The site on this UPF0102 family protein, A2Z21_08125, posed a problem of mixed chemistry. A helix presented greasy leucine and isoleucine side chains among arginines and a glutamine, beside loops bearing glutamates and polar backbone groups. A nanobody had to cover the hydrophobic surface without stranding the polar groups around it.

Target sequence: MGKSLERGKRGEKQAADFLRGHGYQIIEENYRWRGGEIDLIARDGDFLVFVEVKARSSEAFGLPEEFVNAAKQHKLIRTAQRYLLQHPTELNVRFDVVALSGGTARLHQNAFSLEG

Starting nanobody: QVQLVESGGGLVQAGGSLRLSCAASGFTFRFFSMGWYRQAPGKEREFVAAINWRSGSTYYADSVKGRFTISRDNAKNTVYLQMNSLKPEDTAVYYCAVGLSLRGGDLEDVAYWGQGTQVTVSS

Folding the sequences together gives this model.
């Protein structure tokens, strides 16, 4: 297994365990569609949550660690919409970011919104 | 389960107006584009109007431009079709539709359909 794939799986497992510790129920890991992927899908109370797992180094451009650029947001939204067509729900939808730094994680709920 | 329930259809004289409503449930309404399609007897289902989930941009079939207006109320999970200056050729069953992108009018882009409501325009 390649280093980048193995490193990604390790970070996602760390994020999943972290979220479980915050009361999230993990529904699916590594959801993939032709046009994109979502790292984690979880339930947090009345929310269905799509989670992006990031390394802290994304702060190198003076942006907050939870920042997700517009192109990435569009990909995540489109992929989430594909999931929701296959799994219709009455839950509210939210996008969260888990920022990883070494052995620590930070949760940023509602890191970006549906611009609609 | 996804439900789309149309209402507001009926019999109206040519030149009159009707307002169709579609109540949506079972999905996160504001996350999807909504549209109206119609099917006259003996004809194929055709696109009428769509409203984009993100931008709110509206799209219309040429045959209804200037006469019909689509709108949505995300707080009420409802999409509307205001139909003015109705003509006998507008007679059809009108279907509410949900999808990711409905601007092209292709039937294949519709994820779920409503049961339909009859609109009859008498001359």
């Amino acid at each position: 297994m390649g280093k980048s794939l193995e490193r990604g799986k390790r970070g996602e497992k760390q994020a999943a365990d972290f979220l479980r510790g915050h009361g999230y129920q993990i529904i699916e890991e590594n959801y993939r569609w032709r046009g994109g992927e979502i790292d984690l899908i979880a339930r947090d109370g009345d929310f269905l949550v799509f989670v992006e797992v990031k390394a802290r180094s994304s702060e190198a451009f003076g942006l907050p660690e939870e920042f997700v650029n517009a192109a990435k947001q569009h990909k995540l939204i489109r992929t989430a919409q594909r999931y929701l067509l296959q799994h219709p729900t009455e839950l509210n939808v939210r996008f969260d970011v888990v920022a990883l730094s070494g052995g620590t994680a930070r949760l940023h709920q509602n890191a970006f919104s549906l611009e609609g | 389960q996804v439900q789309l329930v149309e209402s507001g259809g009926g019999l109206v004289q040519a030149g009159g107006s009707l307002r169709l409503s579609c109540a949506a449930s079972g999905f996160t309404f504001r996350f999807f584009s909504m549209g109206w399609y119609r099917q006259a007897p003996g004809k194929e289902r055709e696109f009428v109007a769509a409203i984009n989930w993100r931008s709110g941009s509206t799209y219309y079939a040429d045959s209804v431009k200037g006469r019909f207006t689509i709108s949505r109320d995300n707080a009420k999970n409802t999409v509307y079709l205001q139909m003015n200056s109705l003509k006998p050729e507008d007679t059809a069953v009108y279907y509410c539709a949900v999808g990711l992108s409905l601007r092209g009018g292709d039937l294949e882009d519709v994820a779920y359909w409503g049961q339909g409501t009859q609109v009859t325009v008498s001359s």

All structures and binding outcomes here were computational estimates, and none was measured. Residues are numbered sequentially along each chain, not by an antibody scheme.

In the starting model, the binder's CDR1 residues Phe31 and Phe32 lay against the target helix around Gln81 and Leu84, while Thr28 hydrogen-bonded to the following loop. Trp53 of CDR2 and Leu100, Ala111 and Tyr112 of CDR3 also met the helix. This design was the first lead.

## Mutant 1: F32M/R54K

F32M/R54K yielded a binder predicted to be tighter than the starting design. Flexible Met32 covered the same target residues as the phenylalanine: Gln81, Leu84 and Leu85. Lys54 rested against target Glu115, which the arginine had only grazed. The pose shifted, bringing binder Phe27 onto target Leu85 and moving Thr28's backbone pairing from target Thr89 to Leu84. Neither edit could be credited alone, and both were carried forward in the current lead.

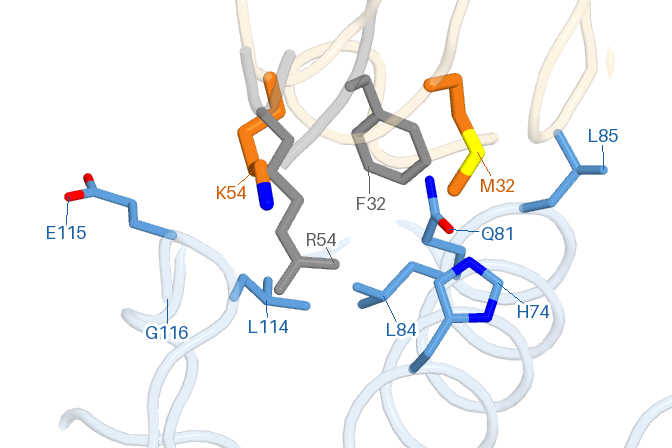
F32M/R54K near target Gln81, Leu84, Leu85 and Glu115, with old side chains gray, new ones orange and target residues blue. Dashes in these pictures mark polar contacts in a single prediction; a bond that most other predictions lack is treated as absent in the text.

## Mutant 2: T28L/S101P

In the T28L/S101P mutant, predicted recognition of the target was far poorer than in the current lead. Thr28 had hydrogen-bonded to the backbone of target Leu84, His87 and Thr89, whereas Leu28, lacking a hydroxyl, merely leaned on Leu84, Thr89 and Glu90. In CDR3, Pro101 only brushed target Arg78, and its neighbor Leu100 lost target Trp33. Either lost bonds or a stiffened CDR3 could have been responsible.

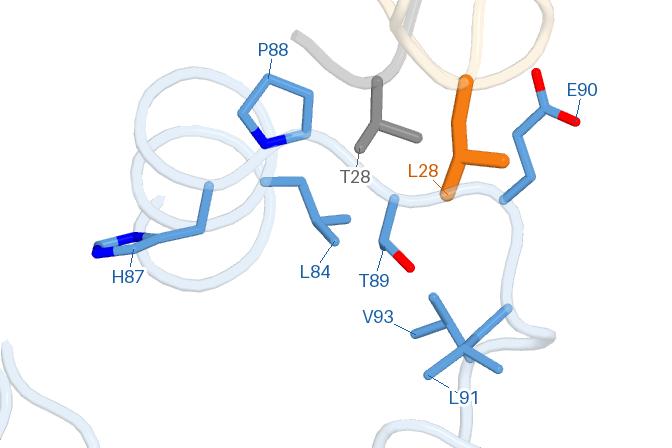
T28L beside target Leu84, His87, Thr89 and Glu90.

## Mutant 3: F31I/M32I

The F31I/M32I change decreased the binder's predicted affinity. Phe31 had lain across target Leu84, Val93 and Leu114, but Ile31 found no stable partner. Ile32 left the helix for target Leu114 in a different pose. Short, branched side chains may have lacked the reach of the pair they replaced.

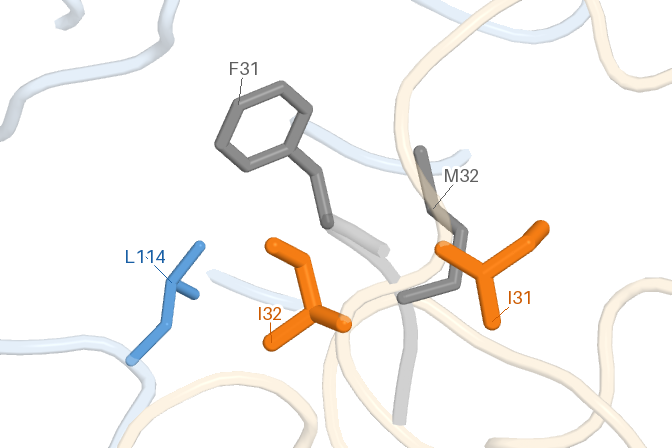
F31I/M32I near target Leu114, with the old binder laid onto the new pose.

## Mutant 4: F27W/F31M/Y112H

F27W/F31M/Y112H gave a looser modelled binder than the current lead. Phe27 and Tyr112 had both covered target Leu85, and neither replacement held a contact. Met31 met target Asn92 and Val93 in a different pose, away from the helix. The nonpolar cover over both target leucines was probably missed.

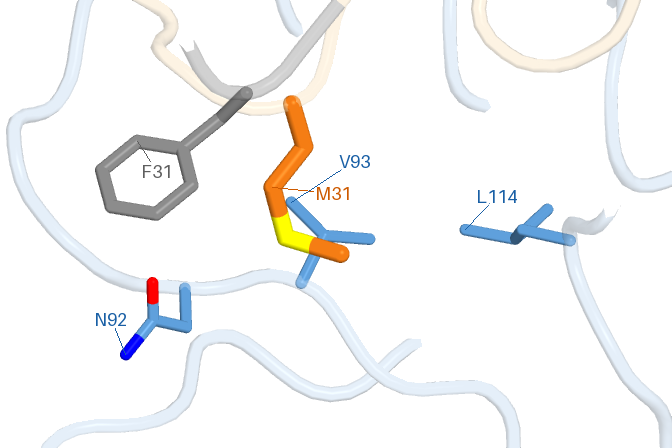
F31M near target Asn92, Val93 and Leu114, with the old binder laid onto the new pose.

## Mutant 5: F27M/W53T/Y112I

With F27M/W53T/Y112I, computed recognition fell below that of the current lead. Trp53's broad ring had spanned target Ile77, Gln81 and Leu114, and the small threonine reached none of them. The binder docked differently, with Ile112 still on target Leu85 but Met27 only skimming target Glu90. Losing the ring was a plausible cause, though it was not isolated.

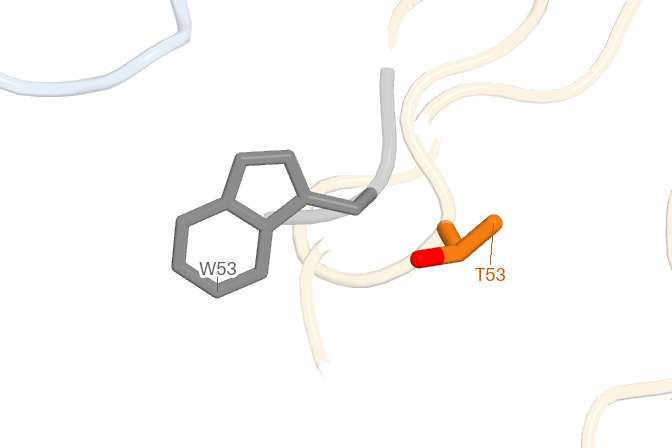
W53T, with the old binder laid onto the new pose and no target residue close enough to draw.

## Mutant 6: W53E/L100T

W53E/L100T lowered the expected affinity. Glu53 hydrogen-bonded to target Gln81 and kept Leu114, but gave up Ile77. Thr100 retained target Arg78 and Gln81 while exchanging Trp33 for Arg82. Binder Asp109 gained a salt bridge to target Arg78, and Thr28 lost its hold on target Leu84. The new polar bonds apparently did not repay the lost hydrophobic burial.

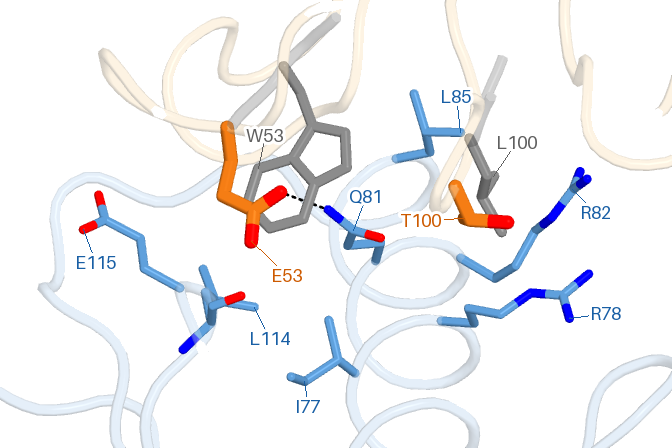
W53E/L100T beside target Ile77, Arg78, Gln81, Arg82 and Leu114.

## Mutant 7: F31H/W53Y

F31H/W53Y produced a binder predicted to be looser than the current lead. In a shifted pose, the more polar His31 left target Leu84 and Leu114 and bonded to the backbone of Thr89 and Leu91. Tyr53 kept only target Leu114 from the tryptophan's footprint. Binder Ser55 and Tyr59 gained hydrogen bonds to target Glu115, again seemingly a poor exchange for covering the helix.

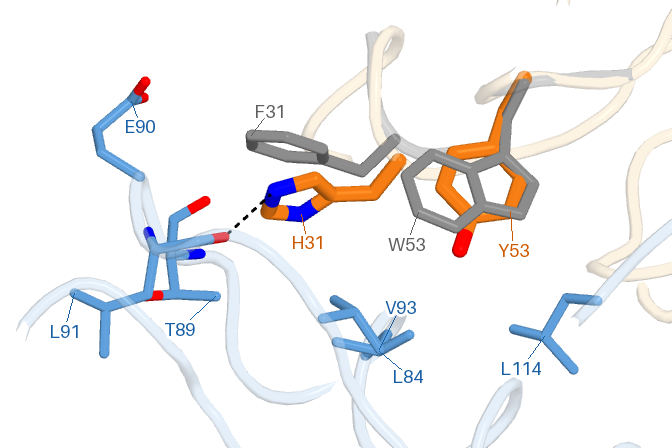
F31H/W53Y near target Thr89, Leu91, Val93 and Leu114, with the old binder laid onto the new pose.

## Mutant 8: F27W/R30K/Y112A

The F27W/R30K/Y112A mutant was computed to recognize the target less well than the current lead. Trp27 extended from target Leu85 to Leu84 and Pro88, but Ala112 no longer reached Leu85. Lys30 did not reproduce the arginine's hydrogen bonds to the backbone of target Thr89 and Leu91. The pose shifted and binder Thr28 came off target Leu84, so no single cause stood out.

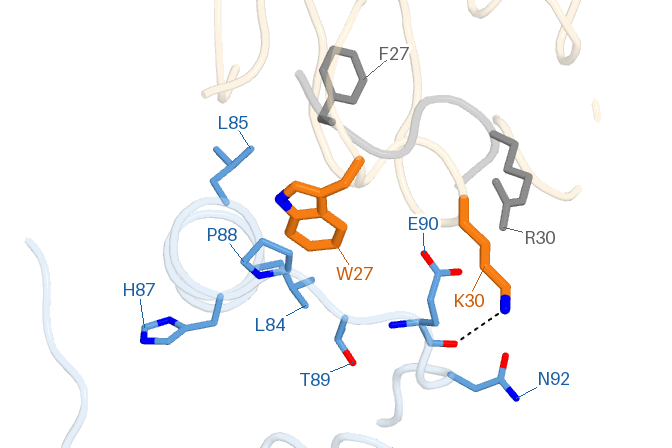
F27W/R30K near target Leu84, Leu85, Pro88 and Glu90, with the old binder laid onto the new pose.

## Mutant 9: F31W/Y112R

F31W/Y112R sharply decreased predicted affinity. Trp31 kept the phenylalanine's contacts, so these did not explain the drop. Arg112 abandoned target Leu85, a poor partner for a charged group, and binder Thr28 lost bonds to the backbone of target Leu84 and His87. The larger ring might also have displaced CDR1.

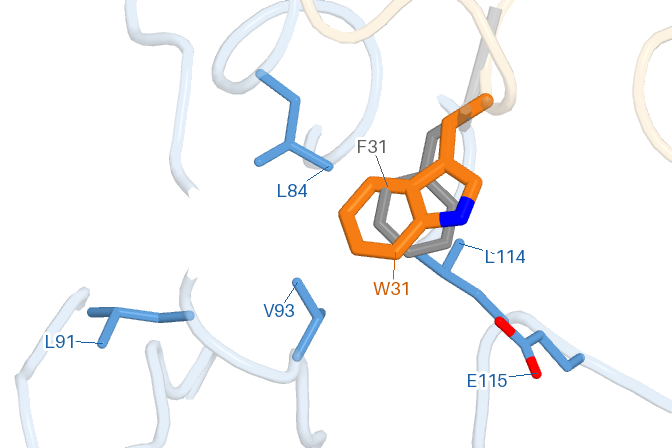
F31W among target Leu84, Val93 and Leu114.

## Mutant 10: M32Y/G104F

M32Y/G104F yielded a weaker predicted binder than the current lead. Tyr32 added hydrogen bonds to the backbone of target Gln81 and Leu85, but lost the methionine's contact with Leu84, as did binder Thr28. Position 104 in CDR3 stayed clear of the target before and after, so any effect there was presumably indirect.

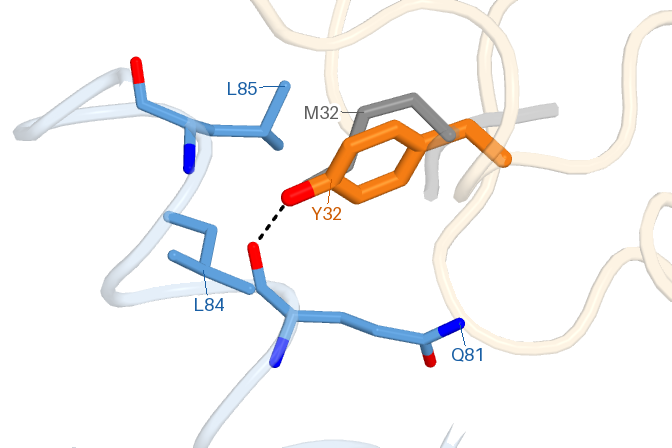
M32Y beside target Gln81, Leu84 and Leu85.

## Mutant 11: L100Q/Y112F

In L100Q/Y112F, modelled recognition was much poorer than in the current lead. Gln100 bonded to the backbone of target Arg78 and stayed on Gln81, but lost Trp33, whose ring suits a nonpolar partner. Phe112 still covered target Leu85, while binder Thr28 lost bonds to target Leu84 and His87. The polar residue at 100 was a reasonable, unproven suspect.

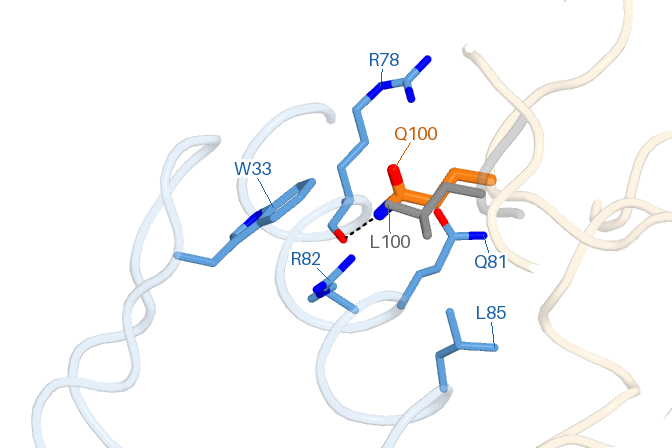
L100Q near target Trp33, Arg78 and Gln81.

## Mutant 12: R30Y/F31Y/L100N

R30Y/F31Y/L100N greatly reduced the expected affinity. The model could not place the binder reliably, so the new contacts were unknown. The edits removed Arg30's bonding group and added polarity where Phe31 had met target Leu84 and Leu100 had met target Trp33.

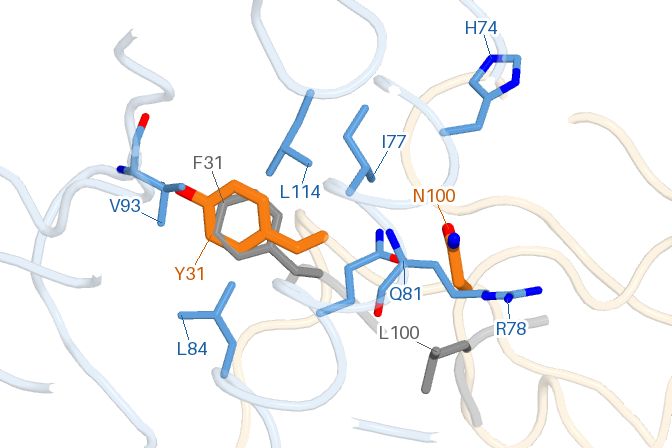
F31Y/L100N with target Arg78, Gln81, Leu84, Val93 and Leu114.

## Mutant 13: T28F/L100E

T28F/L100E gave a far looser predicted binder than the current lead. In a shifted pose, Phe28 replaced the threonine's hold on target Leu84 with backbone pairing to Thr89 and contact with Val93. Glu100 formed a salt bridge with target Arg82 but left Trp33 and Arg78. An exposed charge pair competes with water and may have been worth less than the lost packing.

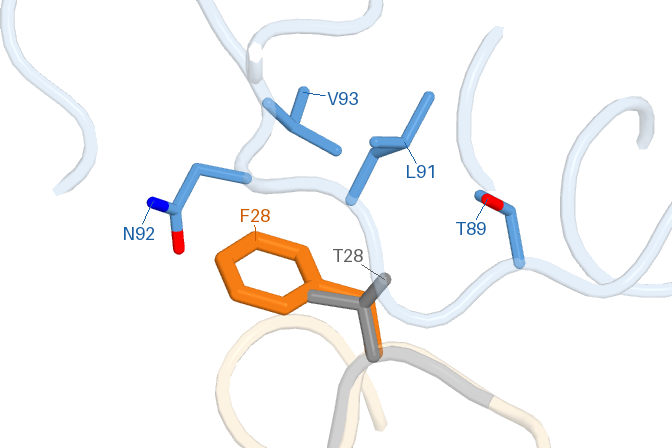
T28F near target Thr89 and Val93, with the old binder laid onto the new pose.

## Mutant 14: F27V/L100H/A111Q

For F27V/L100H/A111Q, computed recognition was far below that of the current lead. No trustworthy pose emerged to explain it. The edits shrank a side chain that had covered target Leu85, made position 100 more polar, and enlarged an alanine lying just off target Arg82 and Leu85.

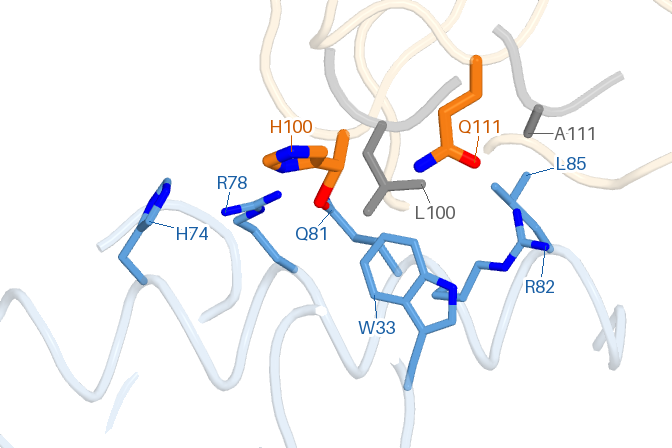
L100H/A111Q with target Trp33, Arg78, Gln81, Arg82 and Leu85.

## Mutant 15: R30F/V98I/L100Q

R30F/V98I/L100Q markedly decreased predicted affinity. The pose shifted, Phe30 traded the arginine's bonds to the target loop for contact with Leu114, and Ile98 lost the valine's contact with target Leu85. Gln100 hydrogen-bonded to target Arg78, Gln81 and Arg82 but again missed Trp33, suggesting that polar bonds were no substitute for nonpolar contact there.

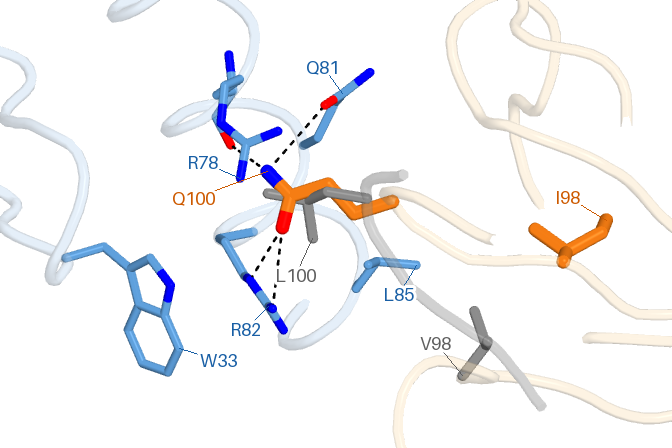
V98I/L100Q near target Trp33, Arg78, Gln81, Arg82 and Leu85.

## Mutant 16: F27W/L100G

F27W/L100G yielded a much looser modelled binder than the current lead. Its placement was too uncertain to interpret. Glycine removed the side chain that had met target Trp33, Arg78 and Gln81 and may have loosened CDR3, while tryptophan added bulk where Phe27 had met target Leu85.

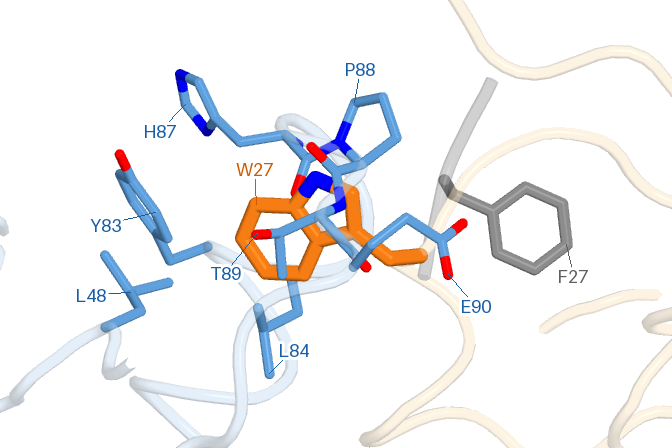
F27W near target Leu84, His87 and Pro88, with the mutant laid onto the earlier design's pose.

## Mutant 17: T28L/R30S/L100M

In the T28L/R30S/L100M mutant, predicted recognition improved over the current lead. Met100 kept target Trp33, Arg78 and Gln81 and added Arg82, as might suit a long, flexible, nonpolar chain lying along arginine stems. Leu28 gave up the threonine's bonds to target Leu84, pairing with the Thr89 backbone and touching Val93 instead. Ser30 made no lasting contact.

The pose shifted, so binder Gly26 bonded to target Glu90, framework Val2 reached Pro88 and Phe31 reached Ile77, while binder Phe27 and Val98 left Leu85. The bonds of Thr28 and Arg30 were thus dispensable in this setting. T28L had fared badly alongside S101P, so its value appeared to depend on its partners. All three edits were carried into the current lead.

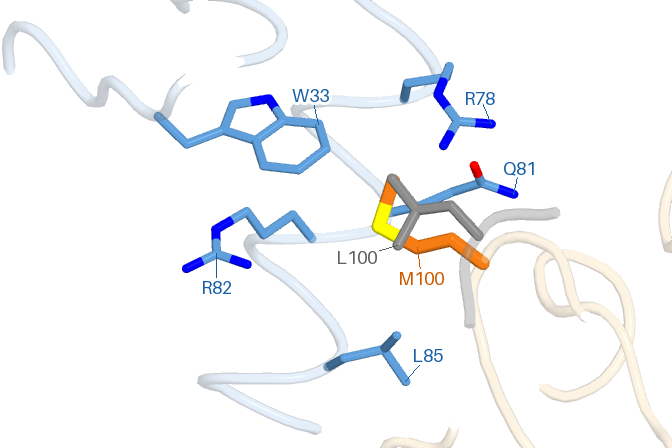
L100M against target Trp33, Arg78, Gln81 and Arg82.

## Mutant 18: F31L/A111S

F31L/A111S strongly decreased the binder's computed affinity relative to the current lead. Leu31 kept target Val93, Leu114 and the backbone bond to Gln81, but lacked the ring's packing against Ile77, Ala80, Gln81 and Leu84. Ser111 still touched target Leu85. Binder Gly26 and Leu28 lost their bonds to the target loop, consistent with an underfilled patch unsettling CDR1.

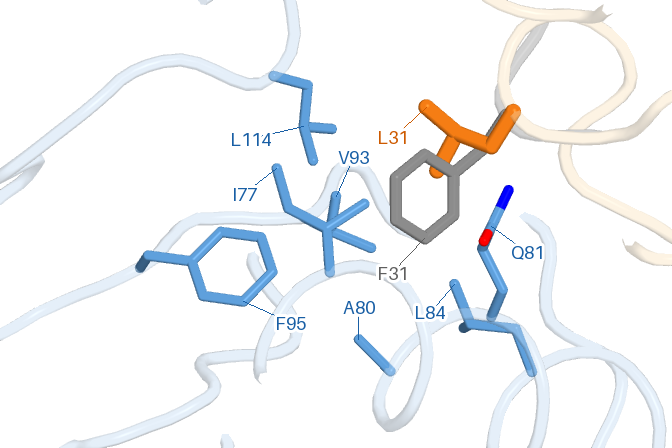
F31L among target Ile77, Ala80, Gln81, Leu84, Val93 and Leu114.

## Mutant 19: G26L/Y112R

G26L/Y112R produced a binder predicted to be far looser than the current lead. In a different pose, Leu26 lost the glycine's backbone bond to target Glu90, perhaps because that bond needed glycine's conformational freedom. Tyr112 had covered target Leu85 and bonded to its backbone, whereas Arg112 hardly reached it.

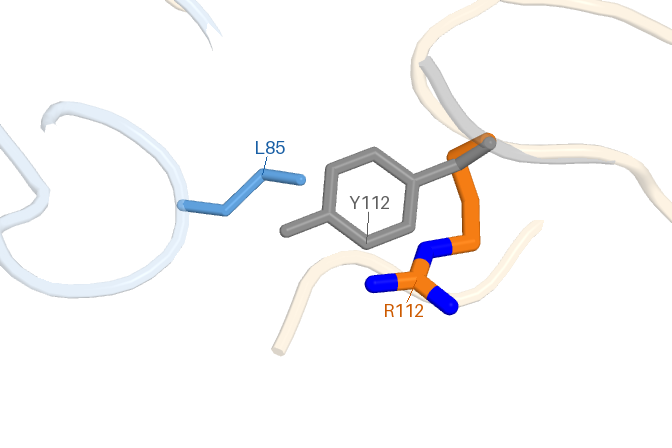
Y112R near target Leu85, with the old binder laid onto the new pose.

## The resulting design

The best design was mutant 17, carrying T28L/R30S/F32M/R54K/L100M. It was predicted to bind far better than the starting nanobody, with a confidently modelled interface.

Final sequence: QVQLVESGGGLVQAGGSLRLSCAASGFLFSFMSMGWYRQAPGKEREFVAAINWKSGSTYYADSVKGRFTISRDNAKNTVYLQMNSLKPEDTAVYYCAVGMSLRGGDLEDVAYWGQGTQVTVSS

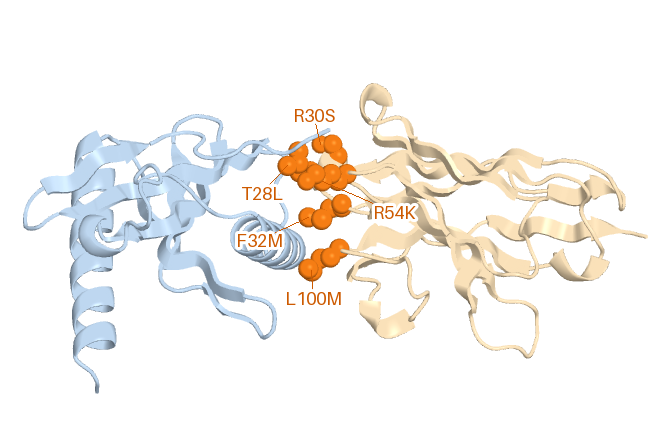
The final complex, with the target pale blue, the binder pale orange and side chains that differ from the start as orange spheres.

## What the predictions favored

The predictions favored broad nonpolar cover of the target helix and its flanks. Binder Phe31 was central, spanning target Ile77, Ala80, Gln81, Leu84, Val93 and Leu114, and every mutant that replaced it fared worse. The same held for Trp53 over target Ile77, Gln81 and Leu114, and for Tyr112 on target Leu85. Flexible, hydrophobic methionine suited position 32, over target Leu84 and Leu85, and position 100, between target Trp33 and the helix arginines. At the rim, binder Gly26 and Leu28 supplied backbone bonds to target Glu90 and Thr89, and Lys54 lay against target Glu115.

The predictions disfavored replacing the aromatics at 31, 53 and 112, putting glycine or a polar or charged residue at 100, and trading hydrophobic contact for extra hydrogen bonds or salt bridges. Because every mutant combined edits, these preferences remained inferences from recurring patterns.